Among the leucines and alanines of one helical face on a bacterial protein, a single glutamate stood out, because two neighbouring side chains of the starting binder reached for it at once. The protein was a DNA-binding transcriptional regulator of the LysR family from Micrococcales, and the sequence used may cover only one of its domains. The binder was a small helical protein of 76 residues. Every structure and every outcome told here was computed, not measured: likely, perhaps, but untested at the bench.

Target sequence: MAHTASLLETMEQAEADLAASLTTVTGTVRIAVFQSAALALMPETLTRMSRTYPEVRIEMIQREPETALHETWARDFDLVIAEQYPGHAAPRYPELDRVRLTTDAIRLAVPPASDGGTAVSSISSIEDTAELAWVMEPRGAASRHWAEQACRSAGFEPDVRYETADLQAQIRLIESGNAVALMPDLVWTGRDTTARLLDLPGKPRRTVFTSVRRSSAKRPAILAARETLAATAGAVAADVAG
Starting design: GDDDDFLSPEAIEAFGELLARYSRGLGNPQAREARFELLKGAMKKLFRKQFGLSEEQAEKMYAEVKAKAREILRKQ

The glutamate was target Glu15. Binder Arg21 formed a salt bridge with it, and binder Tyr22 added a hydrogen bond. Around this polar spot the contacts were mostly greasy. On the binder's first helix, Ala14, Phe15 and Leu18 packed against target Met11; on its second, Leu39, Ala42 and Met43 lay against target Leu18. This starting design served as the first template.

The first design carried p.Ala11Glu, on the binder's first helix. The old alanine only grazed target Leu7. The design came out ahead in the prediction and became the template. Glu11 now packed against Leu7, probably because its longer side chain reached further than a methyl group could. Nothing in the contacts showed a partner for its charge.

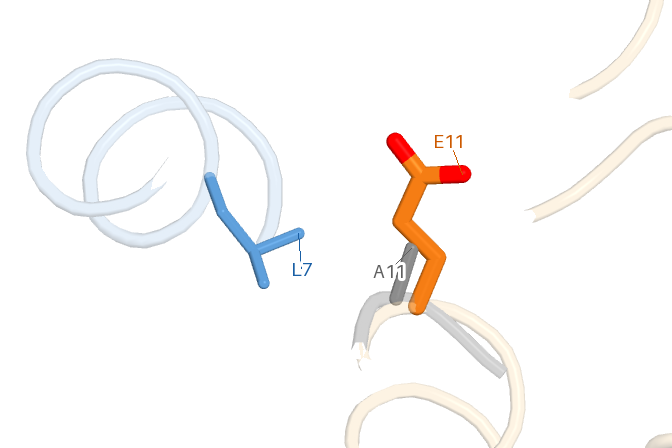
Close-up of p.Ala11Glu beside target Leu7, with the old side chain in gray, the new one in orange and the target in blue. In every panel, a dashed line is a polar contact in that particular model; a bond that most other predictions lack is treated as absent in the text.

Next came p.Leu46Ile, on the second helix, where the leucine had packed against target Ala14. This design outperformed the template in silico and replaced it, so Glu11 and Ile46 were both carried forward. The isoleucine rested on the same Ala14. The swap kept the size and greasy character of the side chain and changed only its branching, and the contacts did not explain the gain.

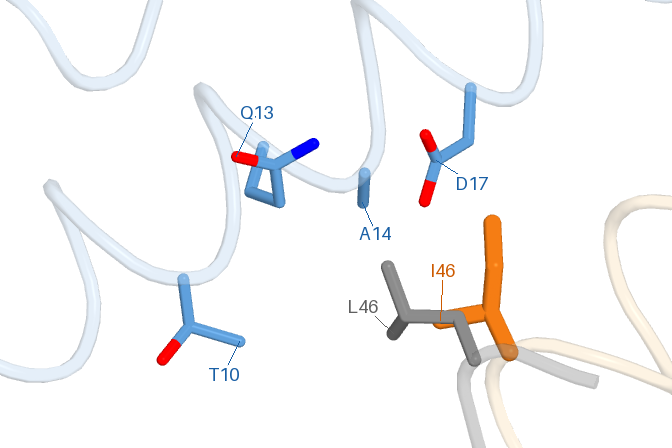
Close-up of p.Leu46Ile, with target Thr10, Gln13, Ala14 and Asp17 drawn.

The next swap was p.Tyr22Phe, on the first helix. Tyr22 hydrogen-bonded to target Glu15 and packed against Glu15, Ala19 and Thr26. The design was predicted to weaken binding, and the template stayed as it was. Phe22 still packed against Glu15 and Ala19, and added target Leu18 and Leu22, but the hydrogen bond was gone. Losing that polar link to Glu15 probably outweighed the extra greasy contact in this template.

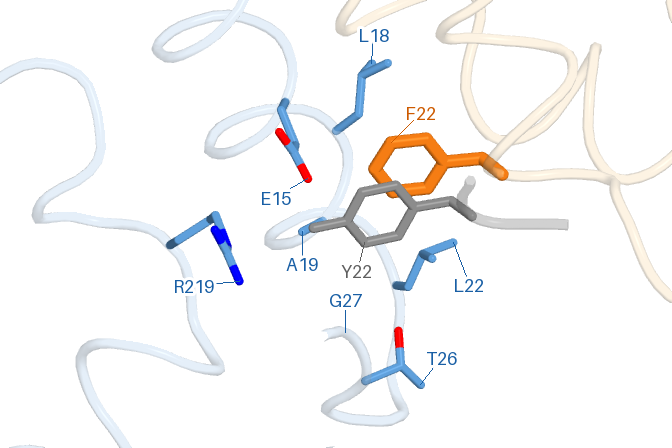
Close-up of p.Tyr22Phe among target residues including Glu15, Leu18, Ala19 and Leu22.

In the following design, p.Ser8Asp changed a loop residue near the start of the binder, one with no steady contact to the target. It scored level with the template, which was kept. Asp8 had no steady contact either, so a new negative charge there probably had little to act on.

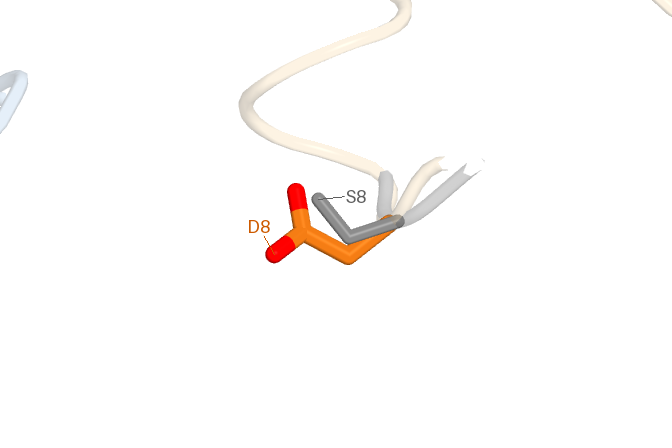
Close-up of p.Ser8Asp, with no target residue near enough to be drawn.

Then p.Ala14Val was tried on the first helix, where the alanine packed against target Met11. The design fell far behind in the prediction and was dropped. The model could not settle on a trustworthy placement, so no new contacts could be read. Valine is bulkier than alanine, and crowding against the helix that carries Met11 is a plausible cause.

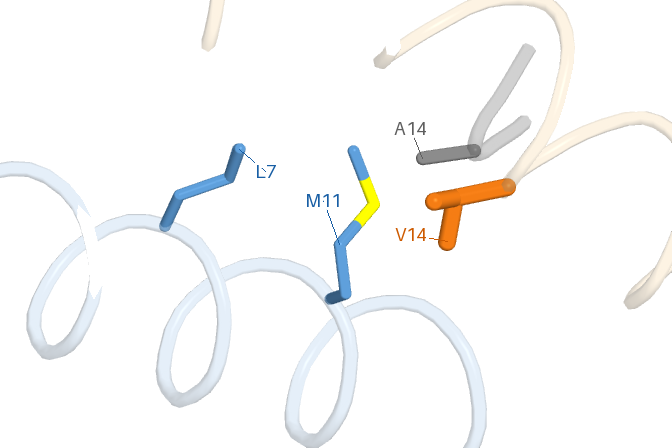
Close-up of p.Ala14Val beside target Leu7 and Met11.

The swap p.Ala42Arg came next, on the second helix, at a small residue that packed against target Leu18. The design underperformed in silico, and the template was unchanged. Yet Arg42 had gained a salt bridge with target Asp17, a hydrogen bond to that residue's backbone, and packing against Asp17, Leu18 and Ser21. The contacts alone looked like an improvement and did not explain the loss, a reminder that a new salt bridge need not pay for itself.

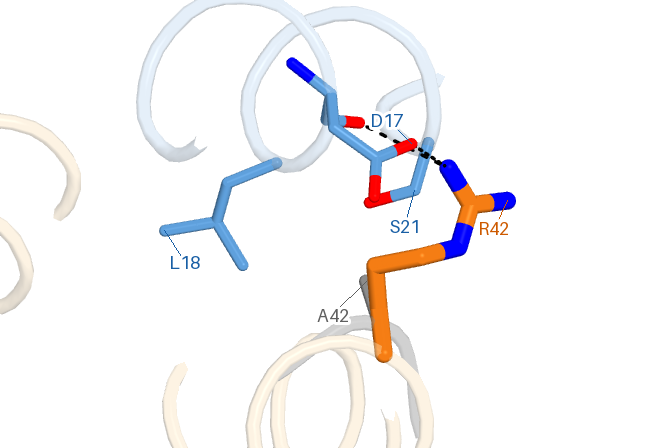
Close-up of p.Ala42Arg with target Asp17, Leu18 and Ser21.

Two swaps on the first helix were then joined, p.Phe15Tyr + p.Tyr22His. Phe15 packed against target Met11, while Tyr22 held its hydrogen bond to Glu15 and its packing there. The pair was predicted to destabilize the complex severely, and neither swap was kept. No reliable arrangement emerged, so the new contacts were unknown. Both changes made an aromatic position more polar or less bulky, which may have suited this greasy face poorly, but the two effects could not be separated.

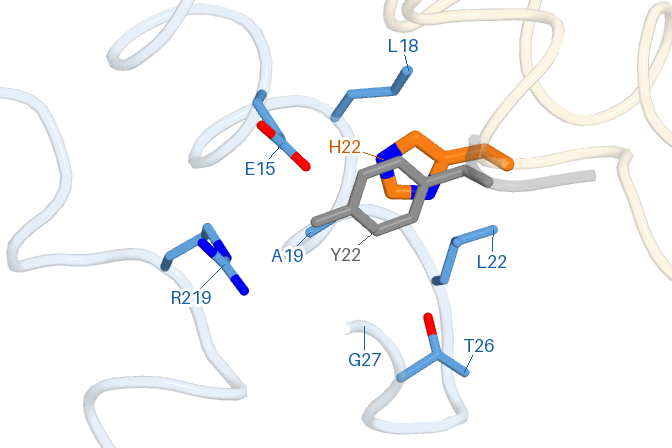
Close-up of p.Tyr22His, with target residues including Glu15, Leu18, Ala19 and Leu22.

Another pair followed, p.Tyr22Phe + p.Ala34Leu. Tyr22 had the contacts already described; Ala34, on the second helix, had no steady contact with the target. This design scored far above the template and replaced it, adding Phe22 and Leu34 to Glu11 and Ile46. Phe22 packed against target Glu15, Leu18, Ala19 and Leu22, and Leu34 against Arg226 and Glu227. Contacts also appeared at unchanged binder residues: Leu26 packed against Glu227, and the side chains of Asn28 and Gln30 hydrogen-bonded to the backbones of Ala230 and Arg100. Since p.Tyr22Phe alone had fallen behind earlier, the gain probably depended on the larger greasy side chain at position 34, though p.Ala34Leu was never tested by itself.

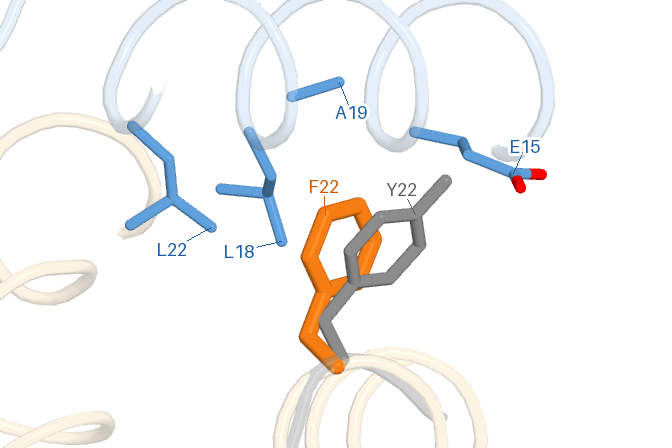
Close-up of p.Tyr22Phe, the old binder laid onto the new pose, with target Glu15, Leu18, Ala19 and Leu22.

On this new template, p.Leu34Ala + p.Arg35Tyr changed two neighbours on the second helix. Leu34 packed against target Arg226 and Glu227. Arg35 did more: a salt bridge with Glu227, a hydrogen bond to Tyr53, and packing against Leu22 and Glu227. The design came out far behind in the prediction, and the template stood. The binder shifted on the target. Ala34 had no steady contact, Tyr35 kept only Leu22, and the contacts of Leu26, Asn28 and Gln30 described above vanished, while binder Leu38 gained packing against Leu22. Losing the positive charge opposite Glu227 probably hurt, but the loss of Leu34 came with it and the shares could not be told apart.

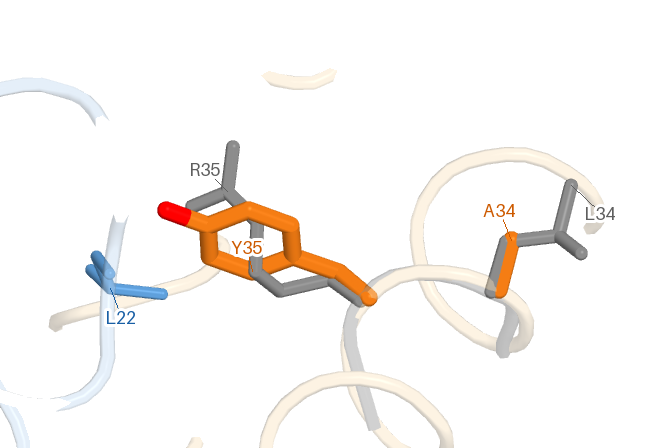
Close-up of p.Leu34Ala + p.Arg35Tyr, the old binder laid onto the new pose, with target Leu22.

The swap p.Leu34Arg then tested the same position alone, again replacing the leucine that packed against target Arg226 and Glu227. It was predicted to weaken binding drastically and was not kept. The model gave no dependable placement for the design. A positive charge brought close to target Arg226 may have been unwelcome, although Glu227 beside it could in principle have offset this.

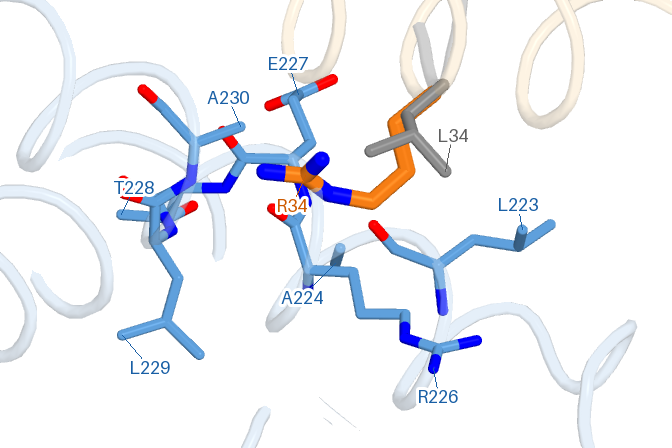
Close-up of p.Leu34Arg, the variant laid onto the earlier design's pose, with target residues including Leu223, Arg226, Glu227 and Ala230.

Next, p.Phe15Tyr + p.Ala42Tyr altered one residue on each helix. Phe15 packed against target Met11, and Ala42 came only lightly near Asp17, Leu18 and Ser21. The design scored far below the template, which remained in place. Once more there was no trustworthy placement to read contacts from. A large tyrosine in place of a small alanine may have been hard to fit, but the swap at position 15 was present too, so neither could be blamed alone.

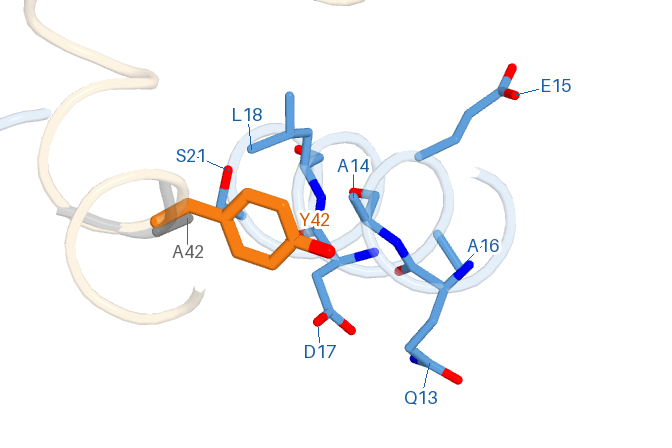
Close-up of p.Ala42Tyr, the variant laid onto the earlier design's pose, with target residues including Asp17, Leu18 and Ser21.

Position 34 was changed again with p.Leu34Tyr, the leucine having packed against target Arg226 and Glu227. The design came out behind in the prediction, though by less than the arginine version, and the template held. Tyr34 still packed against both residues, and binder Leu38 gained packing against Leu22. The contacts did not account for the drop; the tyrosine's added bulk and polar hydroxyl may simply have suited the spot less well than leucine.

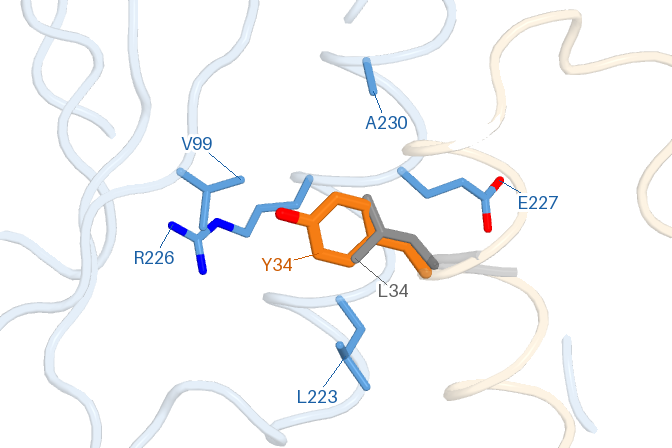
Close-up of p.Leu34Tyr with target Val99, Leu223, Arg226, Glu227 and Ala230.

The next design carried p.Arg35Val. The arginine bridged to target Glu227, hydrogen-bonded to Tyr53 and packed against Leu22. The swap was predicted to destabilize the complex by a wide margin, and Arg35 stayed. No confident arrangement could be read. Valine is greasy but uncharged, so it could not have answered Glu227, which is the likeliest reason.

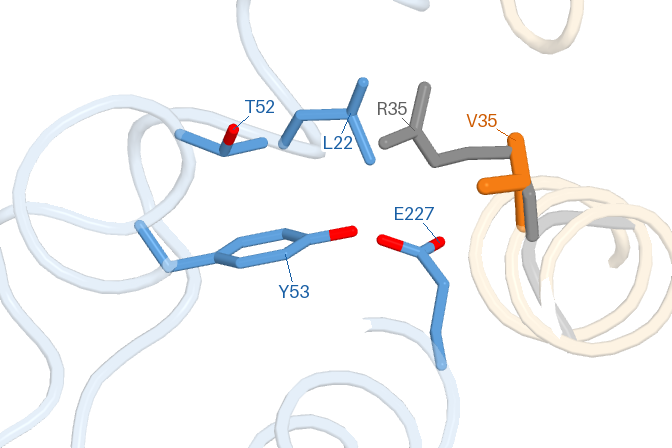
Close-up of p.Arg35Val, the variant laid onto the earlier design's pose, with target Leu22, Thr52, Tyr53 and Glu227.

Then p.Leu26Gln + p.Leu38Arg replaced two leucines. Leu26, in the loop between the helices, packed against target Glu227; Leu38, on the second helix, packed against Tyr53, Pro220, Leu223 and Ala224. The design greatly underperformed in silico and was set aside. The binder shifted, Gln26 had no steady contact, and Arg38 only skimmed Leu22 and Thr23. The contacts of Asn28 and Gln30 with the target were lost as well. A charged side chain probably fitted the greasy surroundings of Leu38 badly, but the swap at position 26 may have contributed.

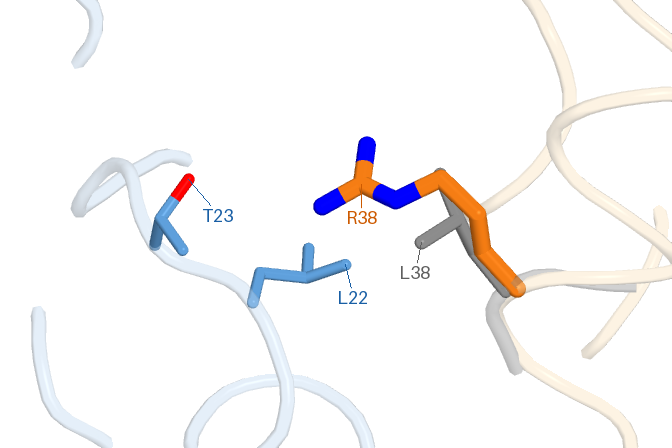
Close-up of p.Leu38Arg, the old binder laid onto the new pose, with target Leu22 and Thr23.

The pair p.Leu38Lys + p.Ile46Met followed, both on the second helix. Leu38 had the same four target neighbours, and Ile46 packed against target Ala14. The design scored far below the template, which did not change. Met46 still packed against Ala14, whereas Lys38 made only slight contact with Ser21 and Leu22, and the contacts of Leu26, Asn28 and Gln30 disappeared. The charge at position 38 was the likelier culprit, given what was lost there, but the pairing left some doubt.

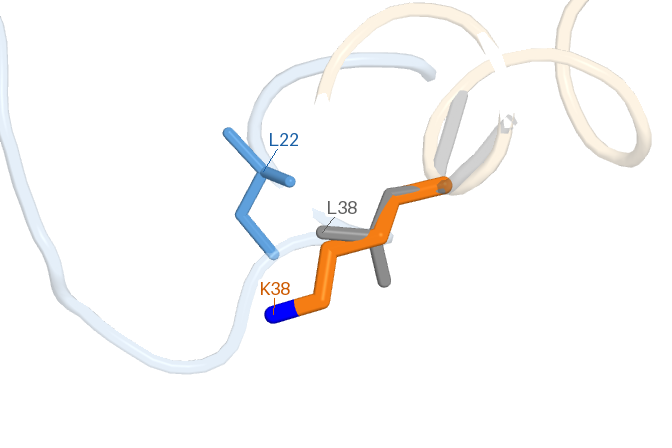
Close-up of p.Leu38Lys, the old binder laid onto the new pose, with target Leu22.

The swap p.Arg35Ala removed nearly the whole side chain that had met target Glu227, Tyr53 and Leu22. The design fell far behind in the prediction, and the template was retained. It had no dependable placement, so its contacts stayed unknown. As with valine, the missing positive charge was the simplest explanation.

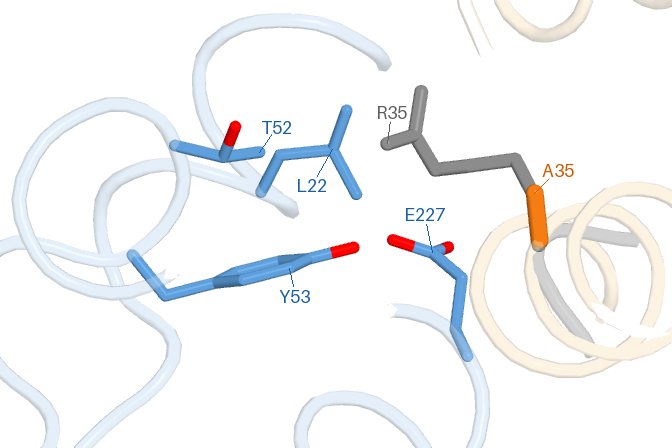
Close-up of p.Arg35Ala, the variant laid onto the earlier design's pose, with target Leu22, Thr52, Tyr53 and Glu227.

That closed the series. The best design was the template built by p.Ala11Glu + p.Tyr22Phe + p.Ala34Leu + p.Leu46Ile, and it was predicted to bind far better than the starting design.

Best design: GDDDDFLSPEEIEAFGELLARFSRGLGNPQARELRFELLKGAMKKIFRKQFGLSEEQAEKMYAEVKAKAREILRKQ

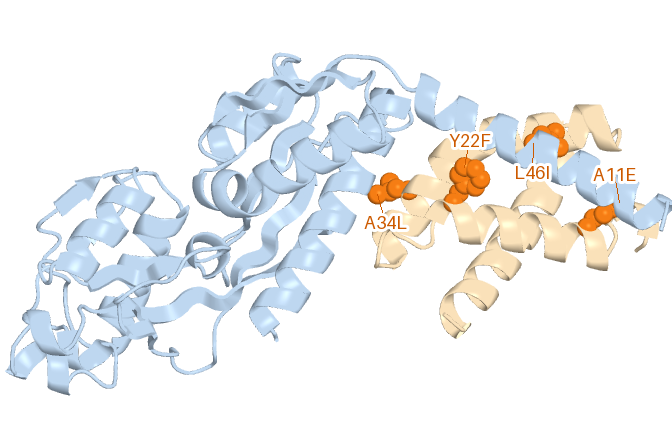
The whole final complex, target in pale blue and binder in pale orange, with the side chains that differ from the start shown as orange spheres.

Taken together, the predictions favored a binder that met this target with a greasy surface and a few well-placed polar groups. The clearest need was at binder position 35, where arginine faced target Glu227 and Tyr53; alanine and valine each failed badly there, and tyrosine did so in a pair. Position 34 favored leucine against target Arg226 and Glu227, with tyrosine weaker and arginine much worse. Position 38 appeared to want leucine among Tyr53, Pro220, Leu223 and Ala224, since both charged replacements fared very badly, though each had a companion swap.

On the first helix, position 14 favored a small alanine near target Met11, and valine was heavily penalized. Phenylalanine looked preferable to tyrosine at position 15, but only from paired swaps. Position 22 depended on its setting: tyrosine was better in the earlier template, while phenylalanine belonged to the much stronger design with Leu34. Glutamate at position 11 and isoleucine at position 46 brought plain gains. Position 42 favored alanine over arginine, even with a salt bridge to Asp17 on offer.

The things to avoid were therefore charge in place of leucine at positions 34 and 38, loss of the arginine at 35, and extra bulk at 14. Binder Arg21, facing target Glu15, and Asn28 and Gln30, reaching the target's backbone, also seemed worth keeping, but that rested on their contacts alone, as none of them was ever swapped.